The target was a DUF1259 domain-containing protein from Bacillales.

Target sequence: MPVDVLFESLDQSGHALCLAEIALLEEEIPRFMHSIIQQGMIVSALHNHWLYTRPTVMYIHIQSVEPPINFAKKIASSFSSLSSYPVA

Starting nanobody (VHH), numbered sequentially along the chain: DVQLVESGGGLVQPGGSLRLSCAASGFTSSLYLMGWFRQAPGKEREFIGAIDLRRGIRYYAVSEKGRFTISRDNSKNTLYLQMNSLRPEDTAVYYCAASTREDFSFEESEYDYWGQGTLVTVSS

Backbone model:
């Protein structure tokens, strides 16, 4: 999945309001959210865009005030936590 | 060395769309970041967005509706800027830039290579 990082209000120290929207399978949510929260980022929304999809795809919205590159690295780390665990 | 050549600029009506291209040539394996800036008349050069060539992460300075989208082709030698729902205030010279630095930067001084710019005019 490509990761898009949006930022605004970038200040002189390199901190910005960072936003991301990430599509995940429903079963991926608990581990991904835990990783996000453990790294100090905020989950601002979790929802679907389509009511009756198979598999069920959920969209998680993440925000943080920090350097955009740090934000992006933390998100990438959270994706790696999913690939490290078997689903079954 | 690296050369960047922008293309795709021109006159477009408000509400229209335009896709800019930036062809990179030369020692492109040294590049870590490619991005877009613009400069409207009488204003400072403004960061639009960039892509991390190693991770594929895209950074955008402004996008509440995603009017501007950065992408690249499979060869990784051409960067695109898709601009939709254009407005007169989007009129500017658009520059492609590239960096050999490993970390993201929005500062123009951190970009090592620049194209000549391509003019986009949004007018009735």
């Amino acid at each position: 999945m490509p990761v898009d990082v949006l930022f605004e209000s970038l200040d002189q120290s390199g901190h910005a309001l960072c936003l991301a929207e990430i599509a995940l399978l429903e079963e991926e949510i608990p581990r991904f959210m835990h990783s996000i929260i453990q790294q100090g980022m905020i989950v601002s929304a979790l929802h679907n865009h389509w009511l009756y999809t198979r598999p069920t795809v959920m969209y998680i919205h993440i925000q943080s005030v920090e350097p955009p590159i740090n934000f992006a690295k933390k998100i990438a780390s959270s994706f790696s936590s999913l690939s490290s665990y078997p689903v079954a | 060395d690296v050369q960047l050549v922008e293309s795709g600029g021109g006159l477009v009506q408000p509400g229209g769309s335009l896709r800019l291209s930036c062809a990179a040539s030369g020692f492109t394996s040294s590049l870590y970041l490619m991005g877009w800036f613009r400069q409207a008349p009488g204003k400072e050069r403004e960061f639009i967005g960039a892509i991390d060539l190693r991770r594929g992460i895209r950074y955008y300075a402004v996008s509440e509706k995603g009017r501007f989208t950065i992408s690249r082709d499979n060869s990784k030698n051409t960067l695109y800027l898709q601009m939709n729902s254009l407005r007169p205030e989007d009129t500017a010279v658009y520059y492609c830039a590239a960096s050999t630095r490993e970390d993201f930067s929005f500062e123009e001084s951190e970009y090592d290579y620049w194209g000549q710019g391509t003019l986009v005019t949004v007018s009735s």

All structures and binding outcomes here were computed, and none was measured in an experiment.

## Trial 1: Tyr59Ala

Per the model, Tyr59Ala in the binder's CDR2 probably impaired recognition of the target. The substitution cut a large aromatic side chain back to a methyl group. Neither design could be placed reliably on the target, so no contacts explained the loss. The starting design remained the reference, the best design so far.

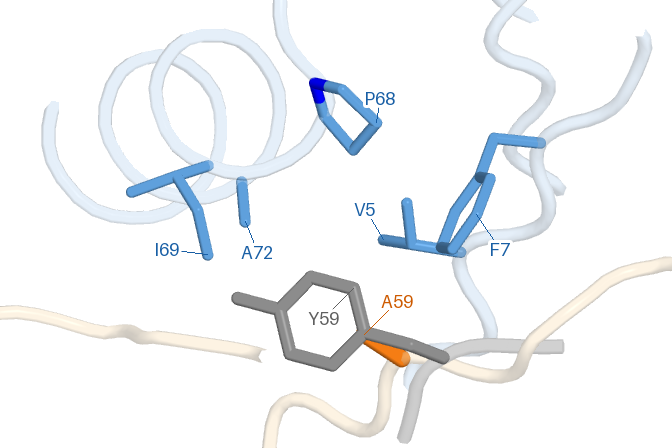
Tyr59Ala, with the old side chain in gray, the new one in orange, and target Val5, Phe7, Pro68, Ile69 and Ala72 in blue. In every panel, a dashed line is a polar contact in that particular model; some don't hold up in repeat predictions, and the text doesn't count them.

## Trial 2: Arg55Tyr

The Arg55Tyr variant was predicted to bind the target about as well as the reference. This CDR2 position traded a positive charge for a neutral aromatic ring, and the binding mode was uncertain with either. The substitution was not kept.

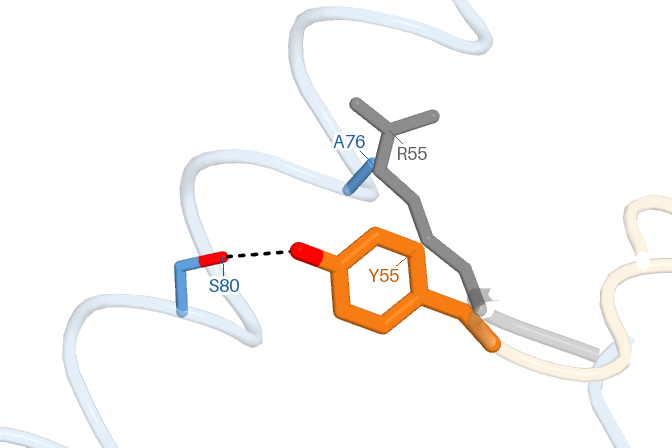
Arg55Tyr with target Ala76 and Ser80, the old binder superposed on the new pose.

## Trial 3: Tyr59Trp

Taken on its own, Tyr59Trp appeared to disfavor predicted binding. Enlarging the ring, like removing it, left the binder without a settled position on the target. Tyrosine seemed preferable to both, although there were no dependable contacts to show why. The reference was unchanged.

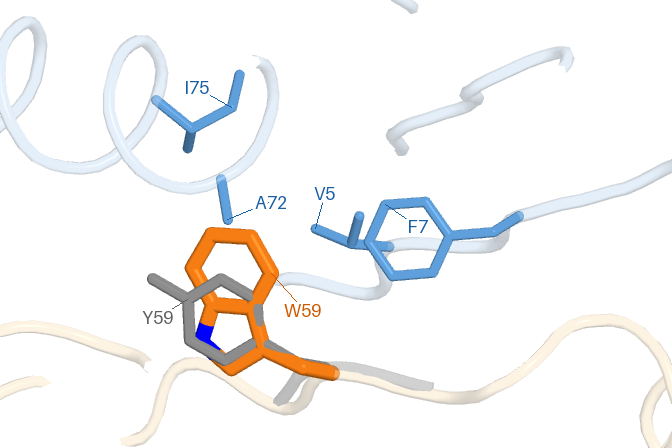
Tyr59Trp with target Val5, Phe7, Ala72 and Ile75, the old binder superposed on the new pose.

## Trial 4: Phe104Tyr

The prediction for Phe104Tyr, in CDR3, came down to this: the variant bound the target far better. For the first time the binder took up a well-defined position, with its Tyr104 resting against Ile69 in a target helix.

The only chemical addition was a hydroxyl, and no hydrogen bond from it to the target was seen. A ring with a polar tip may have suited a partly exposed site beside the isoleucine, but that contact alone did not explain so large a gain. This variant became the reference.

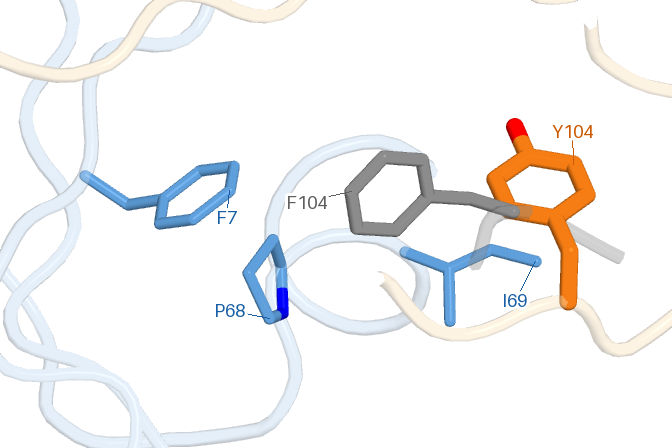
Phe104Tyr with target Phe7, Pro68 and Ile69.

## Trial 5: Tyr104Trp

According to the model, Tyr104Trp probably impaired recognition severely. The binder's tyrosine had lain against target Ile69, whereas with tryptophan the complex was no longer well defined. Aromatic character was evidently not enough, and the larger indole may have fitted poorly beside the helix. Tyr104 was retained.

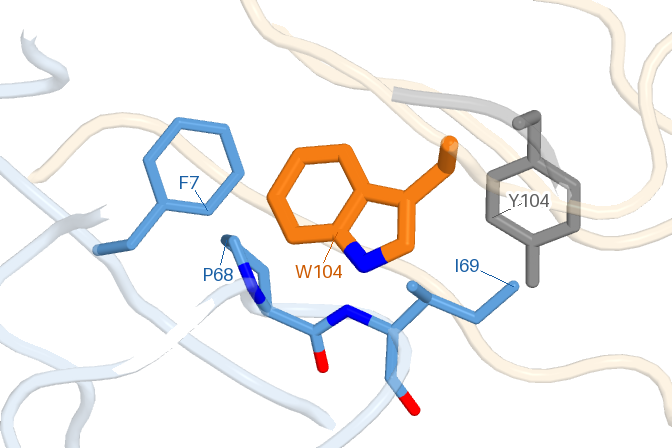
Tyr104Trp with target Phe7, Pro68 and Ile69, the variant superposed on the earlier design's pose.

## Trial 6: Ile57Met

The Ile57Met variant was computed to bind far worse than the reference. Ile57 in CDR2 had made a nonpolar contact with Ala72 on the target helix, and methionine left no reliable binding mode. Since both side chains are hydrophobic, methionine's extra length or flexibility was a likelier cause than polarity. The substitution was dropped.

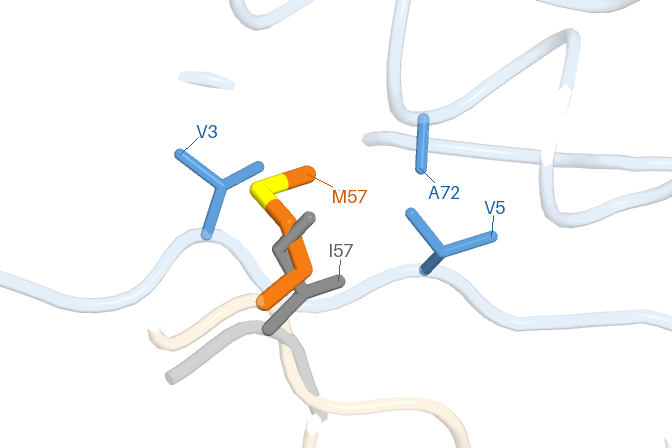
Ile57Met with target Val3, Val5 and Ala72.

## Trial 7: Tyr59Leu

By itself, Tyr59Leu appeared to strongly disfavor binding in the model. In the reference, binder Tyr59 lay across a hydrophobic patch on the target, formed by strand residues Val5 and Phe7 and helix residues Pro68, Ile69 and Ala72. With leucine the binder's placement became uncertain. Leucine is nonpolar, but it probably lacked the reach and flat face needed to span strand and helix. Tyr59 stayed.

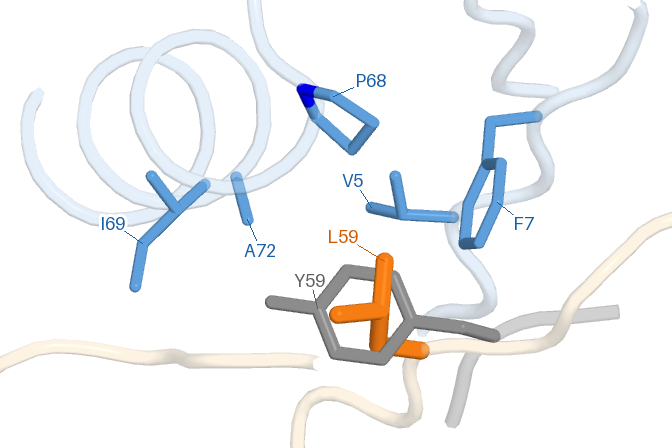
Tyr59Leu with target Val5, Phe7, Pro68, Ile69 and Ala72.

## Trial 8: Phe106Trp

For Phe106Trp, the upshot was much weaker predicted binding. Phe106 in CDR3 had sat against target Phe7 and Pro68, sharing them with binder Tyr59. The tryptophan variant could not be positioned with confidence, which suggested that this part of the patch had little room for a bigger ring. The reference kept Phe106.

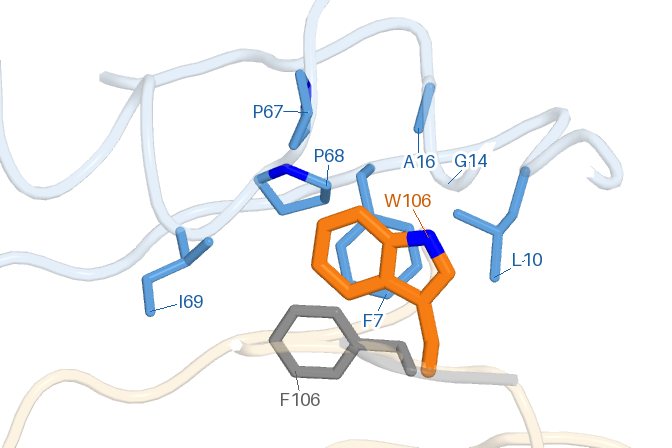
Phe106Trp with target residues including Phe7, Leu10, Pro68 and Ile69, the variant superposed on the earlier design's pose.

## Trial 9: Tyr104His

Per the model, Tyr104His probably impaired recognition of the target. The complex stayed defined, but histidine only grazed target Ile69, where tyrosine had made firm contact. The smaller, more polar ring probably covered the isoleucine less well. Elsewhere, binder Arg55 no longer sat near the similarly charged target Lys73, but any relief from that did not make up the loss. The substitution was not kept.

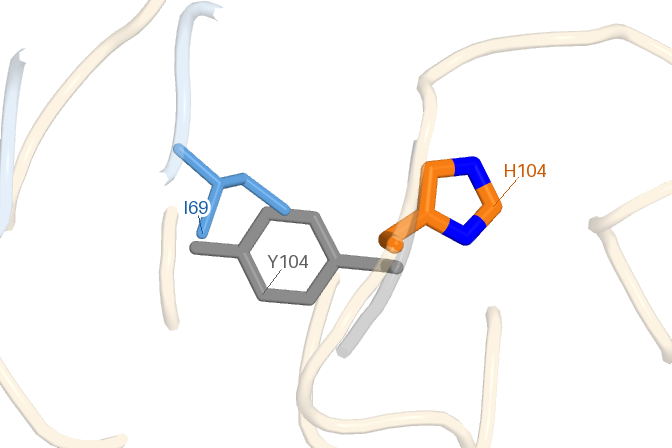
Tyr104His with target Ile69.

## Trial 10: Tyr59Val

The Tyr59Val variant was predicted to bind the target far worse. The binder's tyrosine had reached target Val5, Phe7, Pro68, Ile69 and Ala72, and valine gave no trustworthy arrangement. As with alanine and leucine, a smaller aliphatic side chain seemed unable to stand in for the ring on this broad surface. The reference was unchanged.

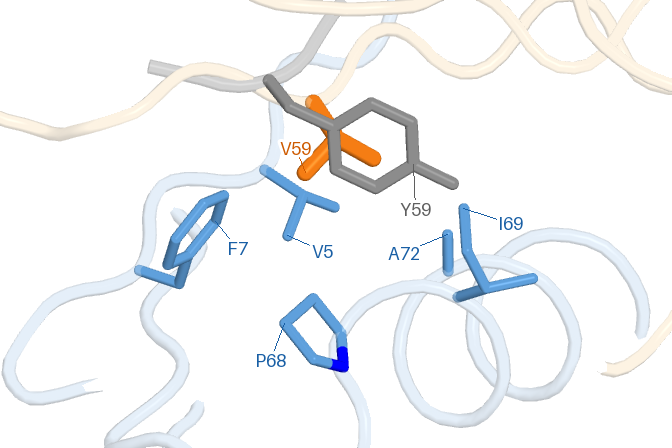
Tyr59Val with target Val5, Phe7, Pro68, Ile69 and Ala72.

## Trial 11: Phe106Val

In isolation, Phe106Val appeared to weaken modelled binding greatly. Binder Val106 still met target Phe7 but no longer reached target Pro68. Aromatic faces often stack well against proline rings, so that loss was a plausible cause. Together with the tryptophan result, it suggested a site closely matched to phenylalanine, which was retained.

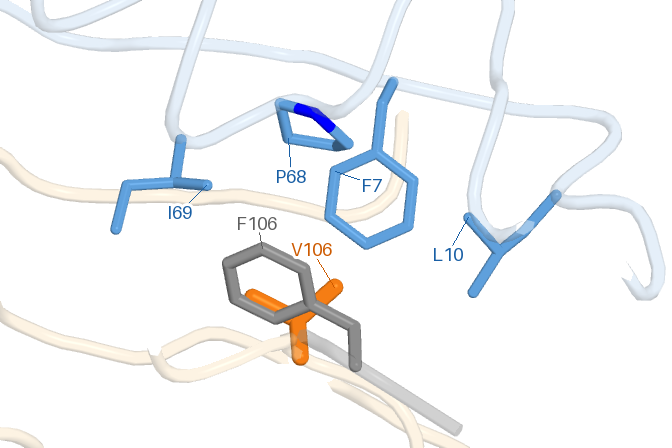
Phe106Val with target Phe7, Leu10, Pro68 and Ile69.

## Trial 12: Tyr104Val

The computed result for Tyr104Val was much poorer binding. The binder gave up the ring that had leaned on target Ile69, and its position became unclear. Valine is chemically a reasonable partner for isoleucine, but it may have been too short to reach it from this point in CDR3. Tyr104 stayed in the reference.

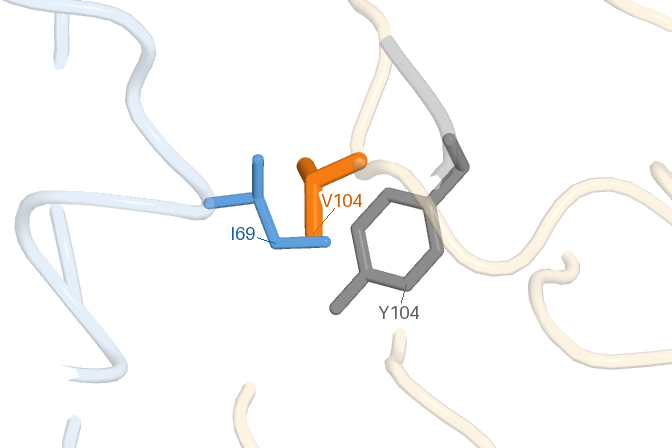
Tyr104Val with target Ile69, the variant superposed on the earlier design's pose.

## Trial 13: Arg55Trp

In the model, Arg55Trp probably impaired recognition of the target. Binder Arg55 had been close to target Lys73, a potentially repulsive pairing of positive charges. Tryptophan removed that pairing but found no consistent partner on the target. The contacts did not explain the decline, though leaving a large hydrophobic ring unengaged may have carried a cost. Arg55 was kept.

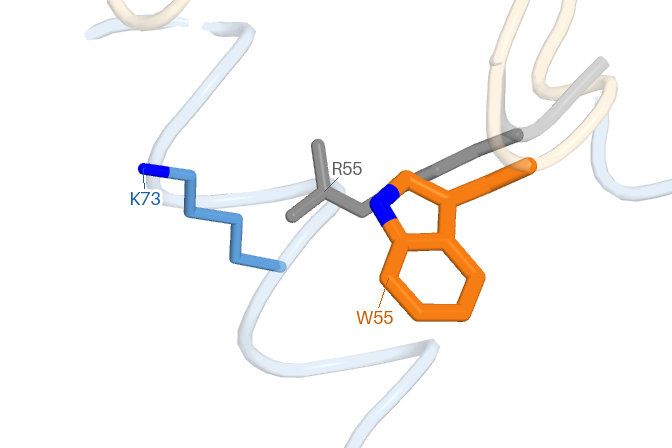
Arg55Trp with target Lys73.

## Trial 14: Tyr59Trp

The Tyr59Trp variant, this time made with Tyr104 present, was predicted to bind far worse. Binder Tyr59 had fitted between the target's strand and helix, and tryptophan left the binding mode unresolved. This agreed in direction with trial 3. With both smaller and larger replacements faring poorly, the patch appeared to select for tyrosine's shape, and perhaps its hydroxyl.

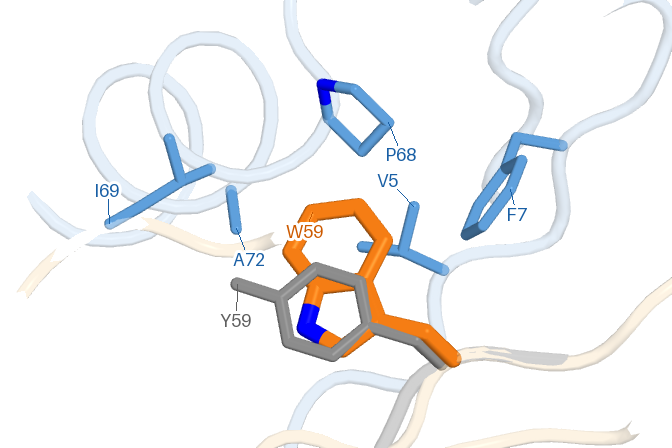
Tyr59Trp with target Val5, Phe7, Pro68, Ile69 and Ala72, the variant superposed on the earlier design's pose.

## Trial 15: Glu107Leu

Taken on its own, Glu107Leu in CDR3 appeared to favor predicted binding. The glutamate had lain along a target loop, touching Leu10 and hydrogen bonding to the backbone of Gly14. Leucine gave up that bond and settled against target Gln12 and Gly14.

Partly burying a carboxylate strips away favorable interactions with water, and the backbone hydrogen bond may not have repaid that cost. A neutral side chain could cover the loop more cheaply. The variant, carrying Tyr104 and Leu107, became the reference.

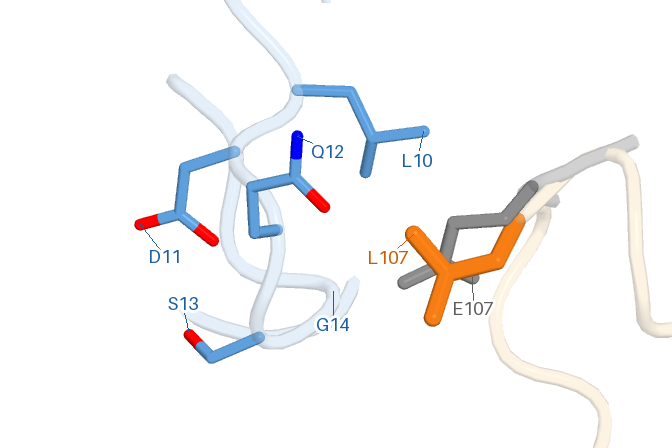
Glu107Leu with target Leu10, Asp11, Gln12, Ser13 and Gly14.

## Trial 16: Tyr104Met

For Tyr104Met, the prediction came down to weaker binding. Methionine only brushed target Ile69, much as histidine had. Nearby contacts shifted as well: binder Phe106 gained target Ile69, while binder Leu107 gained target Leu10 and lost target Gly14. These adjustments apparently did not compensate for replacing a rigid ring with a flexible chain. The substitution was dropped.

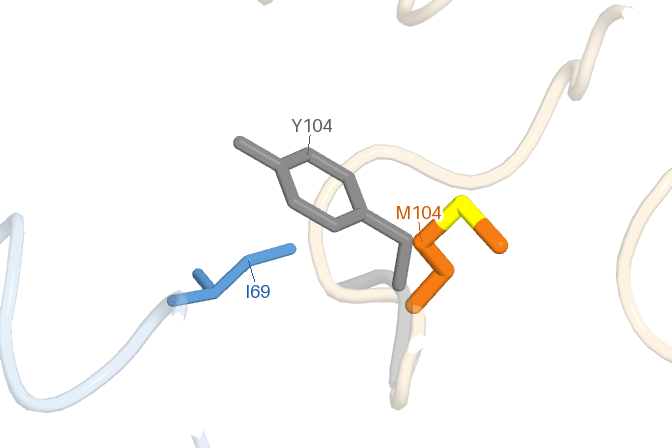
Tyr104Met with target Ile69.

## Trial 17: Ile57Asp

Per the model, Ile57Asp probably enhanced recognition of the target. Aspartate preserved isoleucine's contact with target Ala72, came up against target Val3, and formed a hydrogen bond to the Val3 backbone. Binder Arg55 now rested against target Lys73 without the close approach of their charges.

A short side chain able to accept a hydrogen bond probably suited this end of the target strand, which also fitted the poor result with the longer, nonpolar methionine. The change around Arg55 may have helped too. Asp57 joined Tyr104 and Leu107 in the new reference.

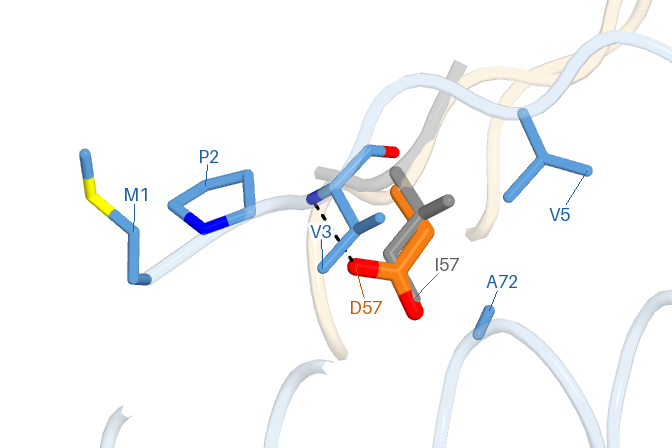
Ile57Asp with target Met1, Pro2, Val3, Val5 and Ala72.

## Trial 18: Glu102Met

The Glu102Met variant was predicted to bind about as well as the reference. Either side chain at this CDR3 position made only glancing contact with target Ile69. Unlike at position 107, removing a negative charge brought no gain, probably because the residue lay at the margin of the interface. Glu102 was retained.

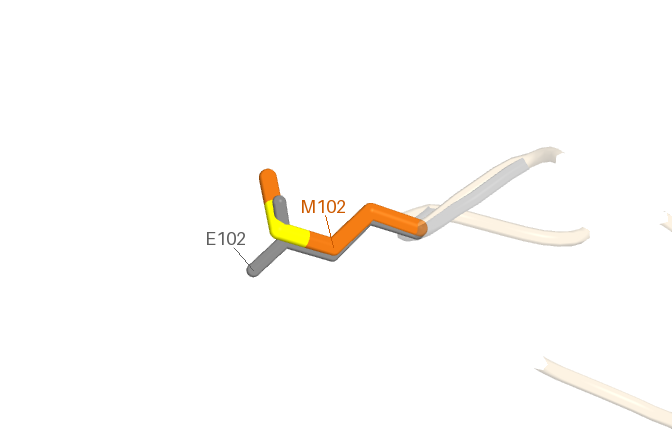
Glu102Met, with no target residue near enough to be drawn.

## Trial 19: Gly56Glu

By itself, Gly56Glu in CDR2 appeared to be neutral for computed binding. Glycine had scarcely reached target Pro2, and glutamate made fuller contact with it. That proline lay in a loop at the target's N-terminus, where added contact may have been worth little. The substitution was not carried forward.

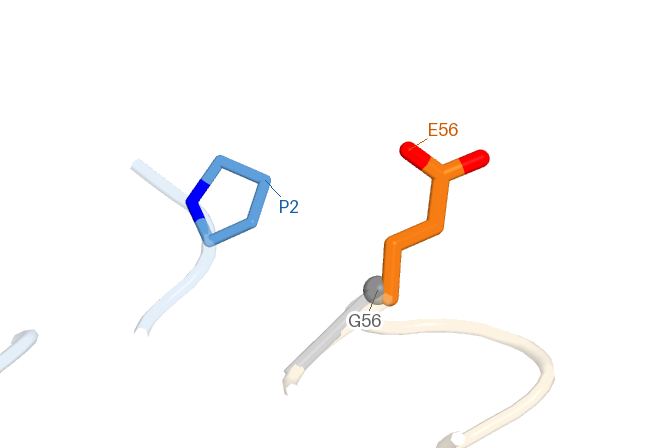
Gly56Glu with target Pro2.

## Final design

The best design overall was the variant from trial 17, which carried Ile57Asp, Phe104Tyr and Glu107Leu. It was predicted to bind far better than the starting nanobody, and its interface was modelled with confidence.

Final sequence: DVQLVESGGGLVQPGGSLRLSCAASGFTSSLYLMGWFRQAPGKEREFIGAIDLRRGDRYYAVSEKGRFTISRDNSKNTLYLQMNSLRPEDTAVYYCAASTREDYSFLESEYDYWGQGTLVTVSS

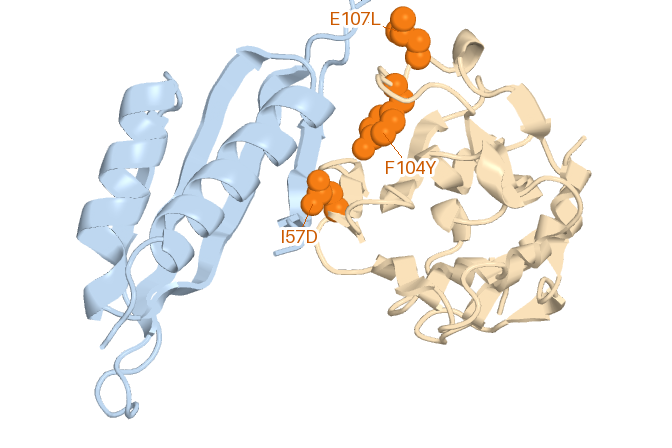
The whole final complex, with the target in pale blue, the binder in pale orange, and side chains that differ from the start as orange spheres.

## What the predictions favored

The predictions favored a binder that paired with the target's N-terminal strand and covered the hydrophobic patch between that strand and the neighboring helix. Backbone hydrogen bonds joined binder Arg58 to target Val3 and Val5, binder Tyr60 to target Val5 and Phe7, and binder Val62 to target Phe7. Arg58 also formed a salt bridge with target Asp4. The binder's framework added further contact, with Phe47 against target Phe7, Val62 along target Leu6 to Glu8, and Lys65 against target Leu6. None of these binder positions was varied, so their side-chain preferences remained untested.

On the patch, the model preferred a particular aromatic residue at each binder position: Tyr59 spanning strand and helix, Phe106 against target Phe7 and Pro68, and Tyr104 against target Ile69. Tryptophan and every smaller replacement tried lowered predicted binding at these positions, and at 104 even phenylalanine was far poorer.

Around the patch, the favored chemistry depended on the local partner. Binder position 57 did best with a short hydrogen-bond acceptor, aspartate, facing the target's Val3 backbone, and poorly with methionine. Position 107 did better with nonpolar leucine than with glutamate, and in the final design lay against target Leu10 and Gln12. The predictions argued against tryptophan at binder position 55, even though it removed a like-charge pairing, and were indifferent to the substitutions tried at the peripheral positions 56 and 102.